Our starting design is a nanobody modelled against a halobacterial output domain-containing protein from Haloferax. Every structure here is computed rather than measured, and every verdict on binding comes from a prediction of the interface.

The target sequence: MPAEKVPLSIAVVEAVADAQRLDPLNLPAPLTDAVDPDALDALFRNGTGHVSFDYCGNKVTAGADGSVEVTPLKEV

The starting nanobody: EVQLVESGGGLVQAGGSLRLFCAASGFTFSSYPMAWLRQAPGKRREWVALISKKGYAYYADSVKDRFTISRDNAKNTVSLQMNSLKPEDTAIYFCARILGNRPTLWGQGTQVTVSS

The two are predicted to dock like this:
Amino acid sequence: MPAEKVPLSIAVVEAVADAQRLDPLNLPAPLTDAVDPDALDALFRNGTGHVSFDYCGNKVTAGADGSVEVTPLKEV
Amino acid sequence: EVQLVESGGGLVQAGGSLRLFCAASGFTFSSYPMAWLRQAPGKRREWVALISKKGYAYYADSVKDRFTISRDNAKNTVSLQMNSLKPEDTAIYFCARILGNRPTLWGQGTQVTVSS
Repeated sequence: MPAEKVPLSIAVVEAVADAQRLDPLNLPAPLTDAVDPDALDALFRNGTGHVSFDYCGNKVTAGADGSVEVTPLKEV
Repeated sequence: EVQLVESGGGLVQAGGSLRLFCAASGFTFSSYPMAWLRQAPGKRREWVALISKKGYAYYADSVKDRFTISRDNAKNTVSLQMNSLKPEDTAIYFCARILGNRPTLWGQGTQVTVSS
């Protein structure tokens, strides 16, 4: 039986904070500036796919499989 | 051997308190967020609380302000302090290692029963 997931909004905030080596409270902007956290948490309840958005200078890609990828937007 | 072992469950009256413990072994504990999830009879498993690898805590709305998650990276333990317990908190409680937003390892669970 698949276990229930942790909210994706939490995983996103933690992944971005980890990538920037900051505590989540010290991120330069709240997640709500980039995306509705409740909508993000509901997005894959019954579906597949992924979503990408910009947050705190990063491209964030979150998948229905629970993955969160964080890539700096200034990559050369 | 990679494992998580929960303890501290039991029977408690509504309004009471209980503290759960989770002992981790066989992996680099400090590198993972850890969570408590619970499963009531006939219901799907739901998350309860998460603690980041740096110690920042998150809670489900249903337990916010009543439960406190903590970790001790030196002892490889996660705790859940549960106060103001309600009958709806009755469940098997599982400690979990998290990657992304998914549990990747669970313990056997510990039963918490809250009587009215």

Numbering runs sequentially along each chain, without an antibody scheme. The binder's CDR2 lies along a helical face of the target: Tyr58 rests on Ile10 and hydrogen-bonds to Glu14, Lys53 forms a salt bridge with Asp18, and Tyr56 covers Pro24 and Leu25. In CDR3, Asn101 makes backbone hydrogen bonds with the target's Val6 and Gly66, while Arg102 reaches the backbone of Asp65. The binder's Trp47, Leu50 and Ile98 add nonpolar contact around the target's Val6, Pro7 and Ile10.

Each variant is built on the best design so far, the incumbent, and every mutation is in the binder.

## Positions 50 and 56

With Leu50Gln/Tyr56Ser in place, the binder is predicted to underperform the incumbent. Leu50 sits against the target's Val6, and Tyr56 against Pro24 and Leu25. The variant has no reliable pose, so we can only infer that polar replacements cover these nonpolar surfaces poorly.

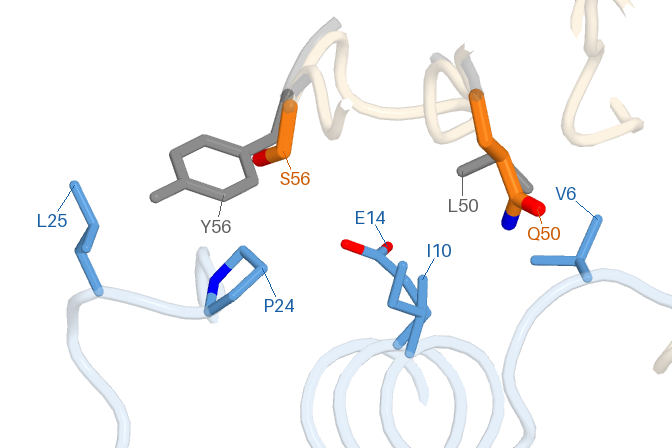
Leu50Gln/Tyr56Ser laid onto the earlier pose near Val6, Pro24 and Leu25, with old side chains gray, new ones orange and target residues blue. Throughout, dashed lines are the polar contacts of just the one model drawn; the text follows the consensus of the predictions, so the two can differ.

## Positions 100 and 102

We evaluate Gly100Glu/Arg102His, and this binder is expected to bind more weakly than the incumbent. Gly100 grazes the target's Ala11 and Gly66, while Arg102 lies along Lys5, Asp65 and Gly66. No dependable pose emerges. Glutamate may crowd the site, or histidine may lack arginine's reach.

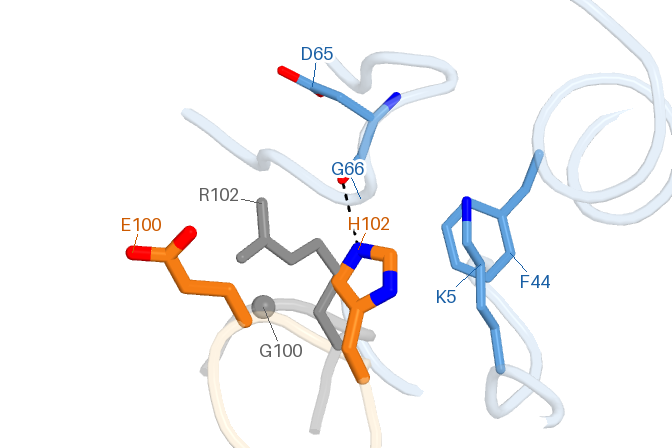
Gly100Glu/Arg102His beside the target's Lys5, Phe44, Asp65 and Gly66.

## Positions 56 and 101

Now we look at Tyr56Lys/Asn101Phe. The predicted call is reduced binding. Lysine takes away the ring over the target's Pro24, and phenylalanine replaces a small polar residue beside Val6 and Leu8. The pose is uncertain, and we cannot separate the two effects.

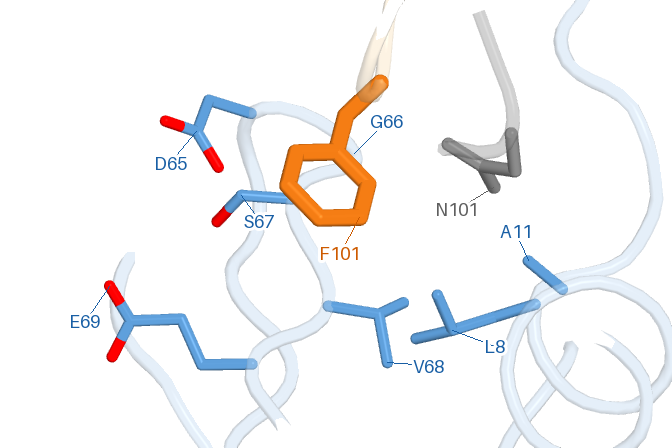
Asn101Phe laid onto the earlier pose near the target's Leu8, Ala11 and Gly66.

## Position 58

With Tyr58Phe alone, the model has the binder falling behind the incumbent, and cannot place it confidently. The mutation removes just the hydroxyl that bonds to the target's Glu14, which suggests that this bond matters in the starting design.

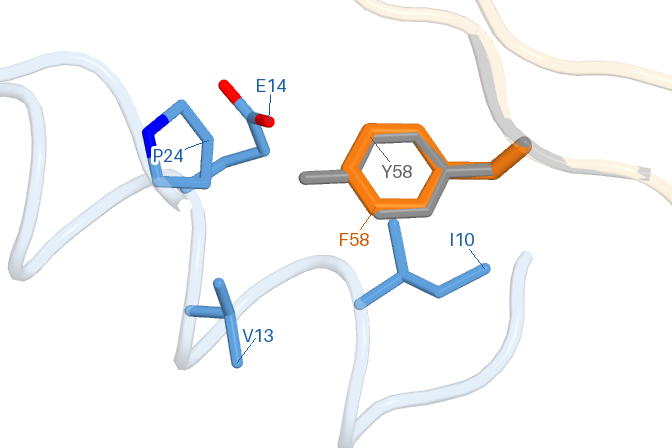
Tyr58Phe laid onto the earlier pose beside the target's Ile10, Val13, Glu14 and Pro24.

## Positions 54 and 100

Next comes Lys54Arg/Gly100Asn, computed to bind more weakly than the incumbent. Lys54 only brushes the target's Arg21 and Leu22, and arginine keeps its charge. Without a trustworthy pose we are guessing, but adding a side chain at Gly100 may be the more disruptive step.

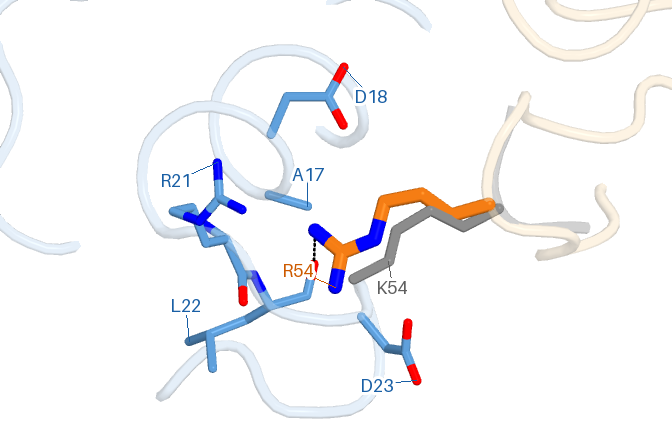
Lys54Arg near the target's Asp18, Arg21 and Leu22.

## Valine at 58

For Tyr58Val, the prediction is reduced binding, with no settled pose. Valine cannot hydrogen-bond to the target's Glu14 through its side chain, and it is probably too short to cover Ile10 as the ring does.

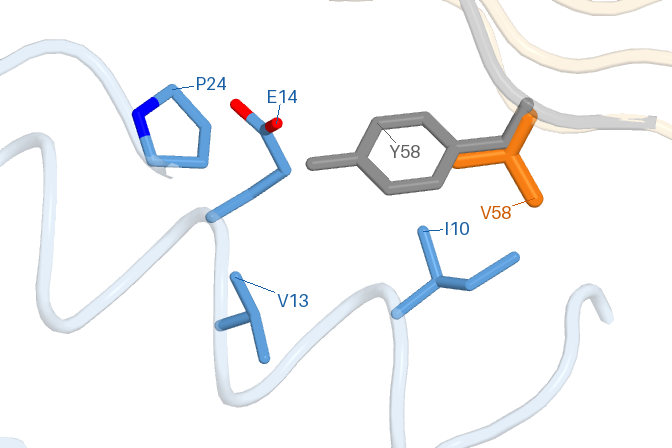
Tyr58Val laid onto the earlier pose beside the target's Ile10 and Glu14.

## Positions 53 and 101

Carrying Lys53Pro/Asn101Leu, the binder is predicted to trail the incumbent. Proline removes the charge that pairs with the target's Asp18 and constrains the CDR2 backbone. Leucine changes the residue lodged between Val6 and Gly66. The pose is unreliable, and either could be responsible.

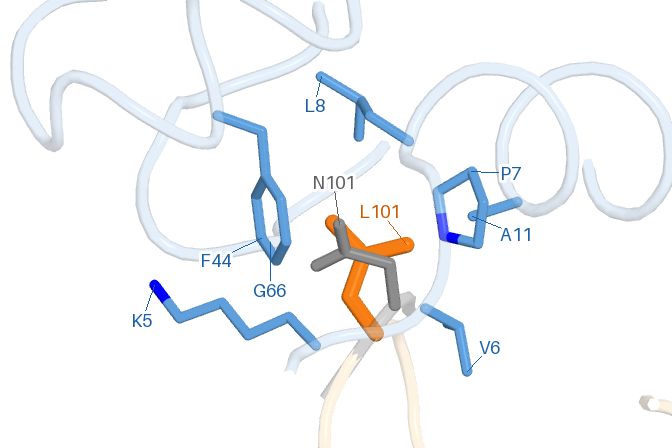
Asn101Leu among the target's Val6, Leu8, Phe44 and Gly66.

## Leucine at 58

We evaluate Tyr58Leu, and the computed binding is weaker than the incumbent's, again without a convincing pose. Leucine is longer than valine but offers neither a flat ring nor a hydroxyl. Being nonpolar is apparently not enough against the target's Ile10 and Glu14.

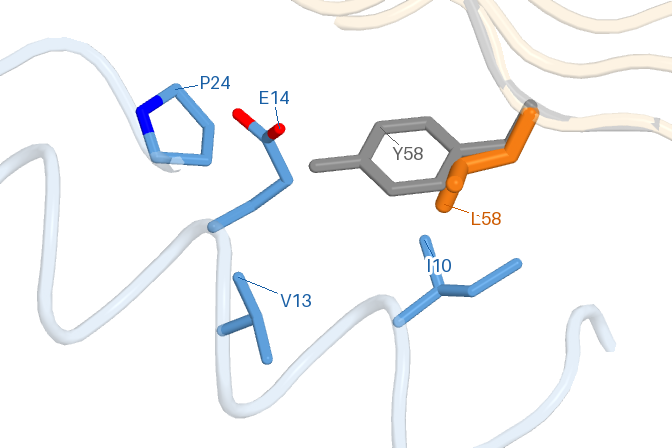
Tyr58Leu laid onto the earlier pose beside the target's Ile10, Val13 and Glu14.

## Position 103

We turn to Pro103Ala, and the predicted call is enhanced binding. Proline, in CDR3, hardly meets the target's loop residue Glu4, and it has no backbone NH to donate. Alanine has one, and it now rests against Glu4 with a backbone-to-backbone hydrogen bond, a plausible source of the gain.

The framework's Arg45 also gains packing and a salt bridge with Glu4, although Arg102 loses its bond to the target's Asp65. We carry Ala103 forward.

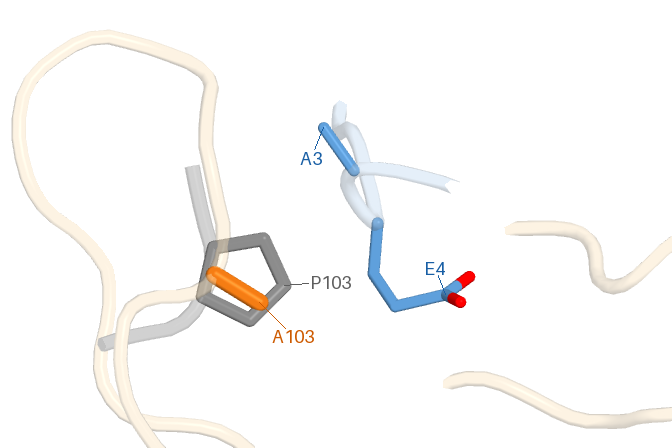
Pro103Ala beside the target's Ala3 and Glu4.

## Positions 52 and 58

With Ser52Glu/Tyr58Ala in place, the binder is expected to fall far below the incumbent. Ser52 lies against the target's Glu14, so glutamate would bring like charges together. Alanine removes the ring that now spans Ile10, Glu14 and Pro24. No credible pose remains, and both mutations may contribute.

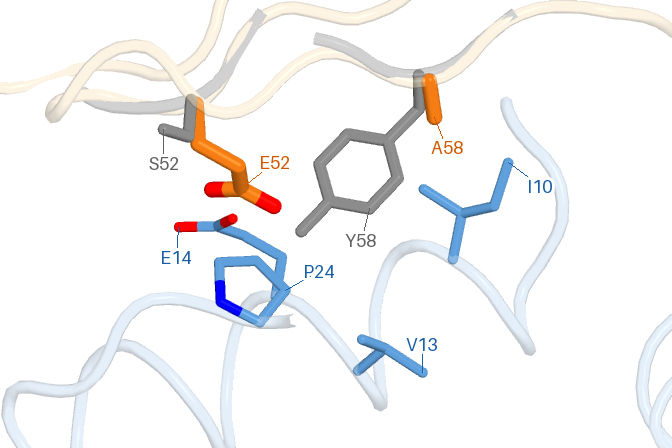
Ser52Glu/Tyr58Ala laid onto the earlier pose near the target's Ile10, Glu14 and Pro24.

## Positions 54 and 56

The variant Lys54Tyr/Tyr56Phe is predicted to bind more strongly than the incumbent. Where lysine only skims the target's Asp18 and Arg21, Tyr54 lies against both. Phe56 keeps the tyrosine's contacts with Asp23 and Pro24 and adds Leu22, while the binder's Leu50 picks up Glu14.

Broader packing seems to outweigh two losses, the salt bridge from Lys53 to the target's Asp18 and the hydrogen bond from Tyr58 to its Glu14. We keep both mutations, without knowing how they share the credit.

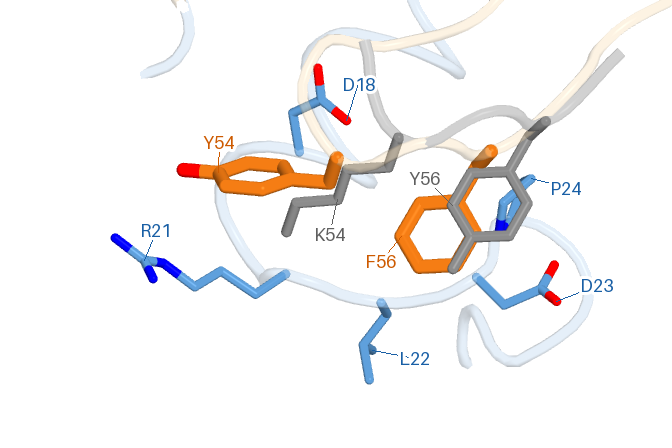
Lys54Tyr/Tyr56Phe beside the target's Asp18, Arg21, Leu22, Asp23 and Pro24.

## Position 56

Consider Phe56His, for which the model calls reduced binding. Histidine hydrogen-bonds to the target's Asp23 and contacts Pro24 and Leu25, but leaves Leu22. Elsewhere in the binder, Lys53 and Tyr54 gain polar bonds to Asp18, while Leu50 and Ser52 lose contact with the target's Glu14.

So extra polar bonds do not guarantee a better prediction. This patch appears to prefer a larger, less polar ring.

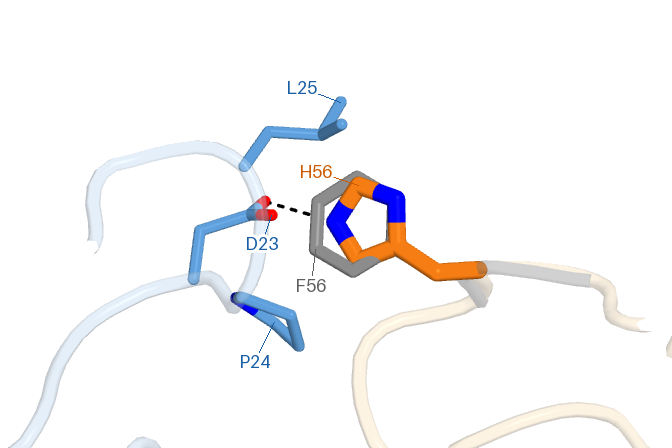
Phe56His near the target's Asp23, Pro24 and Leu25, with the old binder laid onto the new pose.

## Positions 100 and 103

With Gly100Glu/Ala103Val, the binder is computed to underperform the incumbent by a wide margin, and its pose is unresolved. Gly100 sits at the edge of the target's Ala11, Gly66 and Val68, where a charged side chain may not fit. Valine adds bulk beside Glu4, though it retains a backbone NH.

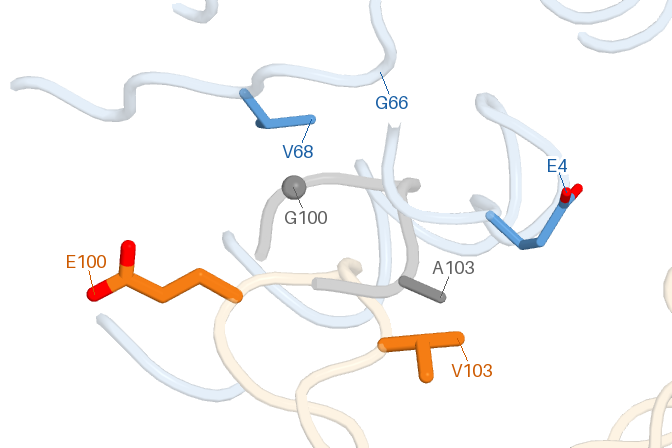
Gly100Glu/Ala103Val near the target's Glu4, Gly66 and Val68.

## Positions 100 and 101

We evaluate Gly100Gln/Asn101Tyr, and this binder is predicted to bind far more weakly than the incumbent. Both mutations enlarge CDR3 where its backbone bonds to the target's Val6 and Gly66, and no reliable pose results. Losing the glycine is a recurring suspect, although it is never changed alone.

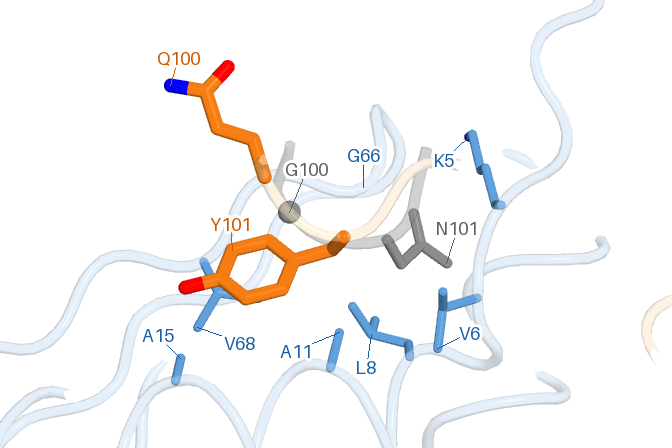
Gly100Gln/Asn101Tyr near the target's Val6, Leu8, Ala11 and Gly66.

## Positions 56 and 103

Now take Phe56His/Ala103Val, where the predicted call is reduced binding. His56 contacts the target's Pro24 and Leu25 in place of phenylalanine's span from Leu22 to Pro24, and polar bonds to Asp18 appear as before. Val103 keeps the packing and backbone bond at the target's Glu4, but Arg45 loses its salt bridge there.

Histidine alone already lowers the prediction, so we cannot fault valine. Since the pose survives with Val103, Gly100Glu looks the likelier culprit in their earlier pairing.

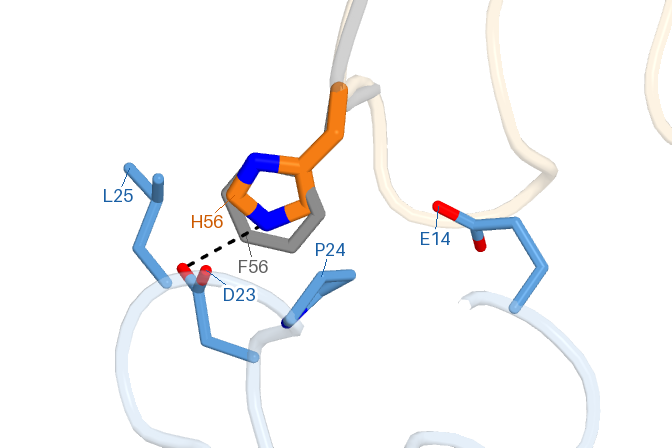
Phe56His near the target's Asp23, Pro24 and Leu25, with the old binder laid onto the new pose.

## Positions 53 and 58

With Lys53Arg/Tyr58Phe in place, the binder is predicted to outbind the incumbent. Lys53 has only marginal contact with the target's Asp18, and the longer arginine restores the salt bridge. Phe58 stays on Ile10, Glu14 and Pro24 and adds Val13, though the binder's Leu50 slips off Val6.

Recall that Tyr58Phe alone lowers the prediction for the starting design. In this incumbent the bond to Glu14 is already gone, so the hydroxyl may have become dispensable, or Arg53 may compensate. Both mutations go forward.

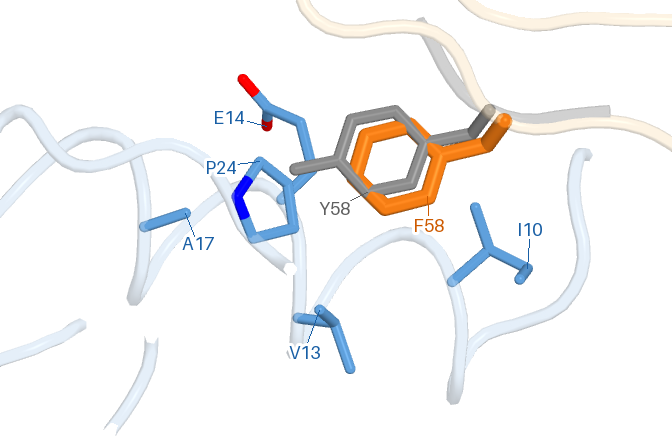
Tyr58Phe against the target's Ile10, Val13, Glu14 and Pro24.

## Positions 54 and 101

We evaluate Tyr54Arg/Asn101Trp, and the model expects stronger binding than the incumbent's. Trp101 preserves asparagine's backbone bonds to the target's Val6 and Gly66 and its contact with Leu8. It also reaches Lys5, Phe44, Ala64 and Val68, and hydrogen-bonds to the backbone of Gly63. The indole seems well suited to this largely nonpolar pocket, offering a broad surface and a hydrogen-bond donor.

Arg54 gives up tyrosine's packing on the target's Asp18, but stays on Arg21 and bonds to its backbone. The binder's Leu50 and Ile98 regain Val6 and Leu37 meets Glu4, while Phe56 loses Leu22 and Arg102 loses Lys5.

We keep the pair, and neither mutation can claim the gain alone. The earlier replacements at 101 also come with partners, so they never show that bulk is unwelcome there.

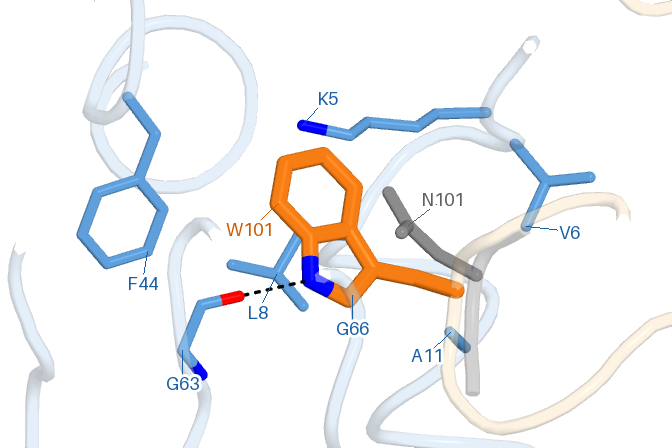
Asn101Trp among the target's Val6, Leu8, Phe44, Gly63 and Gly66.

## What this target wants

The best design overall carries Lys53Arg/Lys54Arg/Tyr56Phe/Tyr58Phe/Asn101Trp/Pro103Ala. It is predicted to bind far better than the start, with a confidently modelled interface.

Its sequence: EVQLVESGGGLVQAGGSLRLFCAASGFTFSSYPMAWLRQAPGKRREWVALISRRGFAFYADSVKDRFTISRDNAKNTVSLQMNSLKPEDTAIYFCARILGWRATLWGQGTQVTVSS

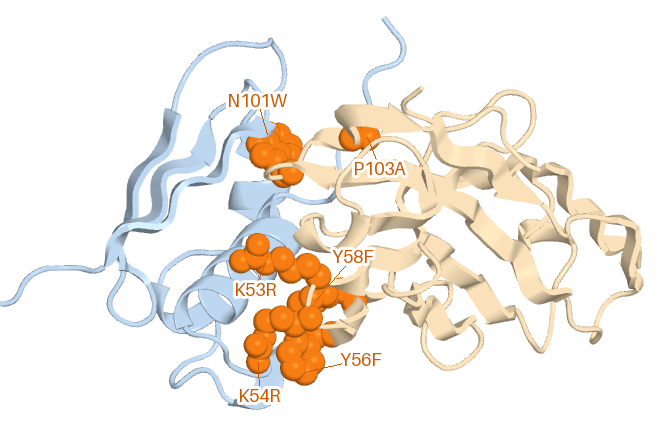
The final complex, with the target pale blue, the binder pale orange and side chains that differ from the start as orange spheres.

In CDR3, the predictions favor tryptophan at 101, reaching toward the target's Leu8, Phe44 and Val68, and a small residue at 103 whose backbone can bond to Glu4. Gly100 and Arg102 are best kept, though that evidence comes only from paired mutations.

In CDR2, they favor phenylalanine at 56 over the target's Pro24, and an aromatic ring at 58 against Ile10 and Glu14, with the value of its hydroxyl depending on context. A long positive side chain at 53 suits Asp18, and arginine or tyrosine at 54 can lie against Arg21. The binder's Trp47, Leu50 and Ile98 supply nonpolar cover around the target's Val6.

The predictions argue against proline at 103, histidine at 56 and aliphatic residues at 58. More tentatively, they discourage any side chain at 100, an acid facing the target's Glu14, and polar bonds gained at the expense of close packing.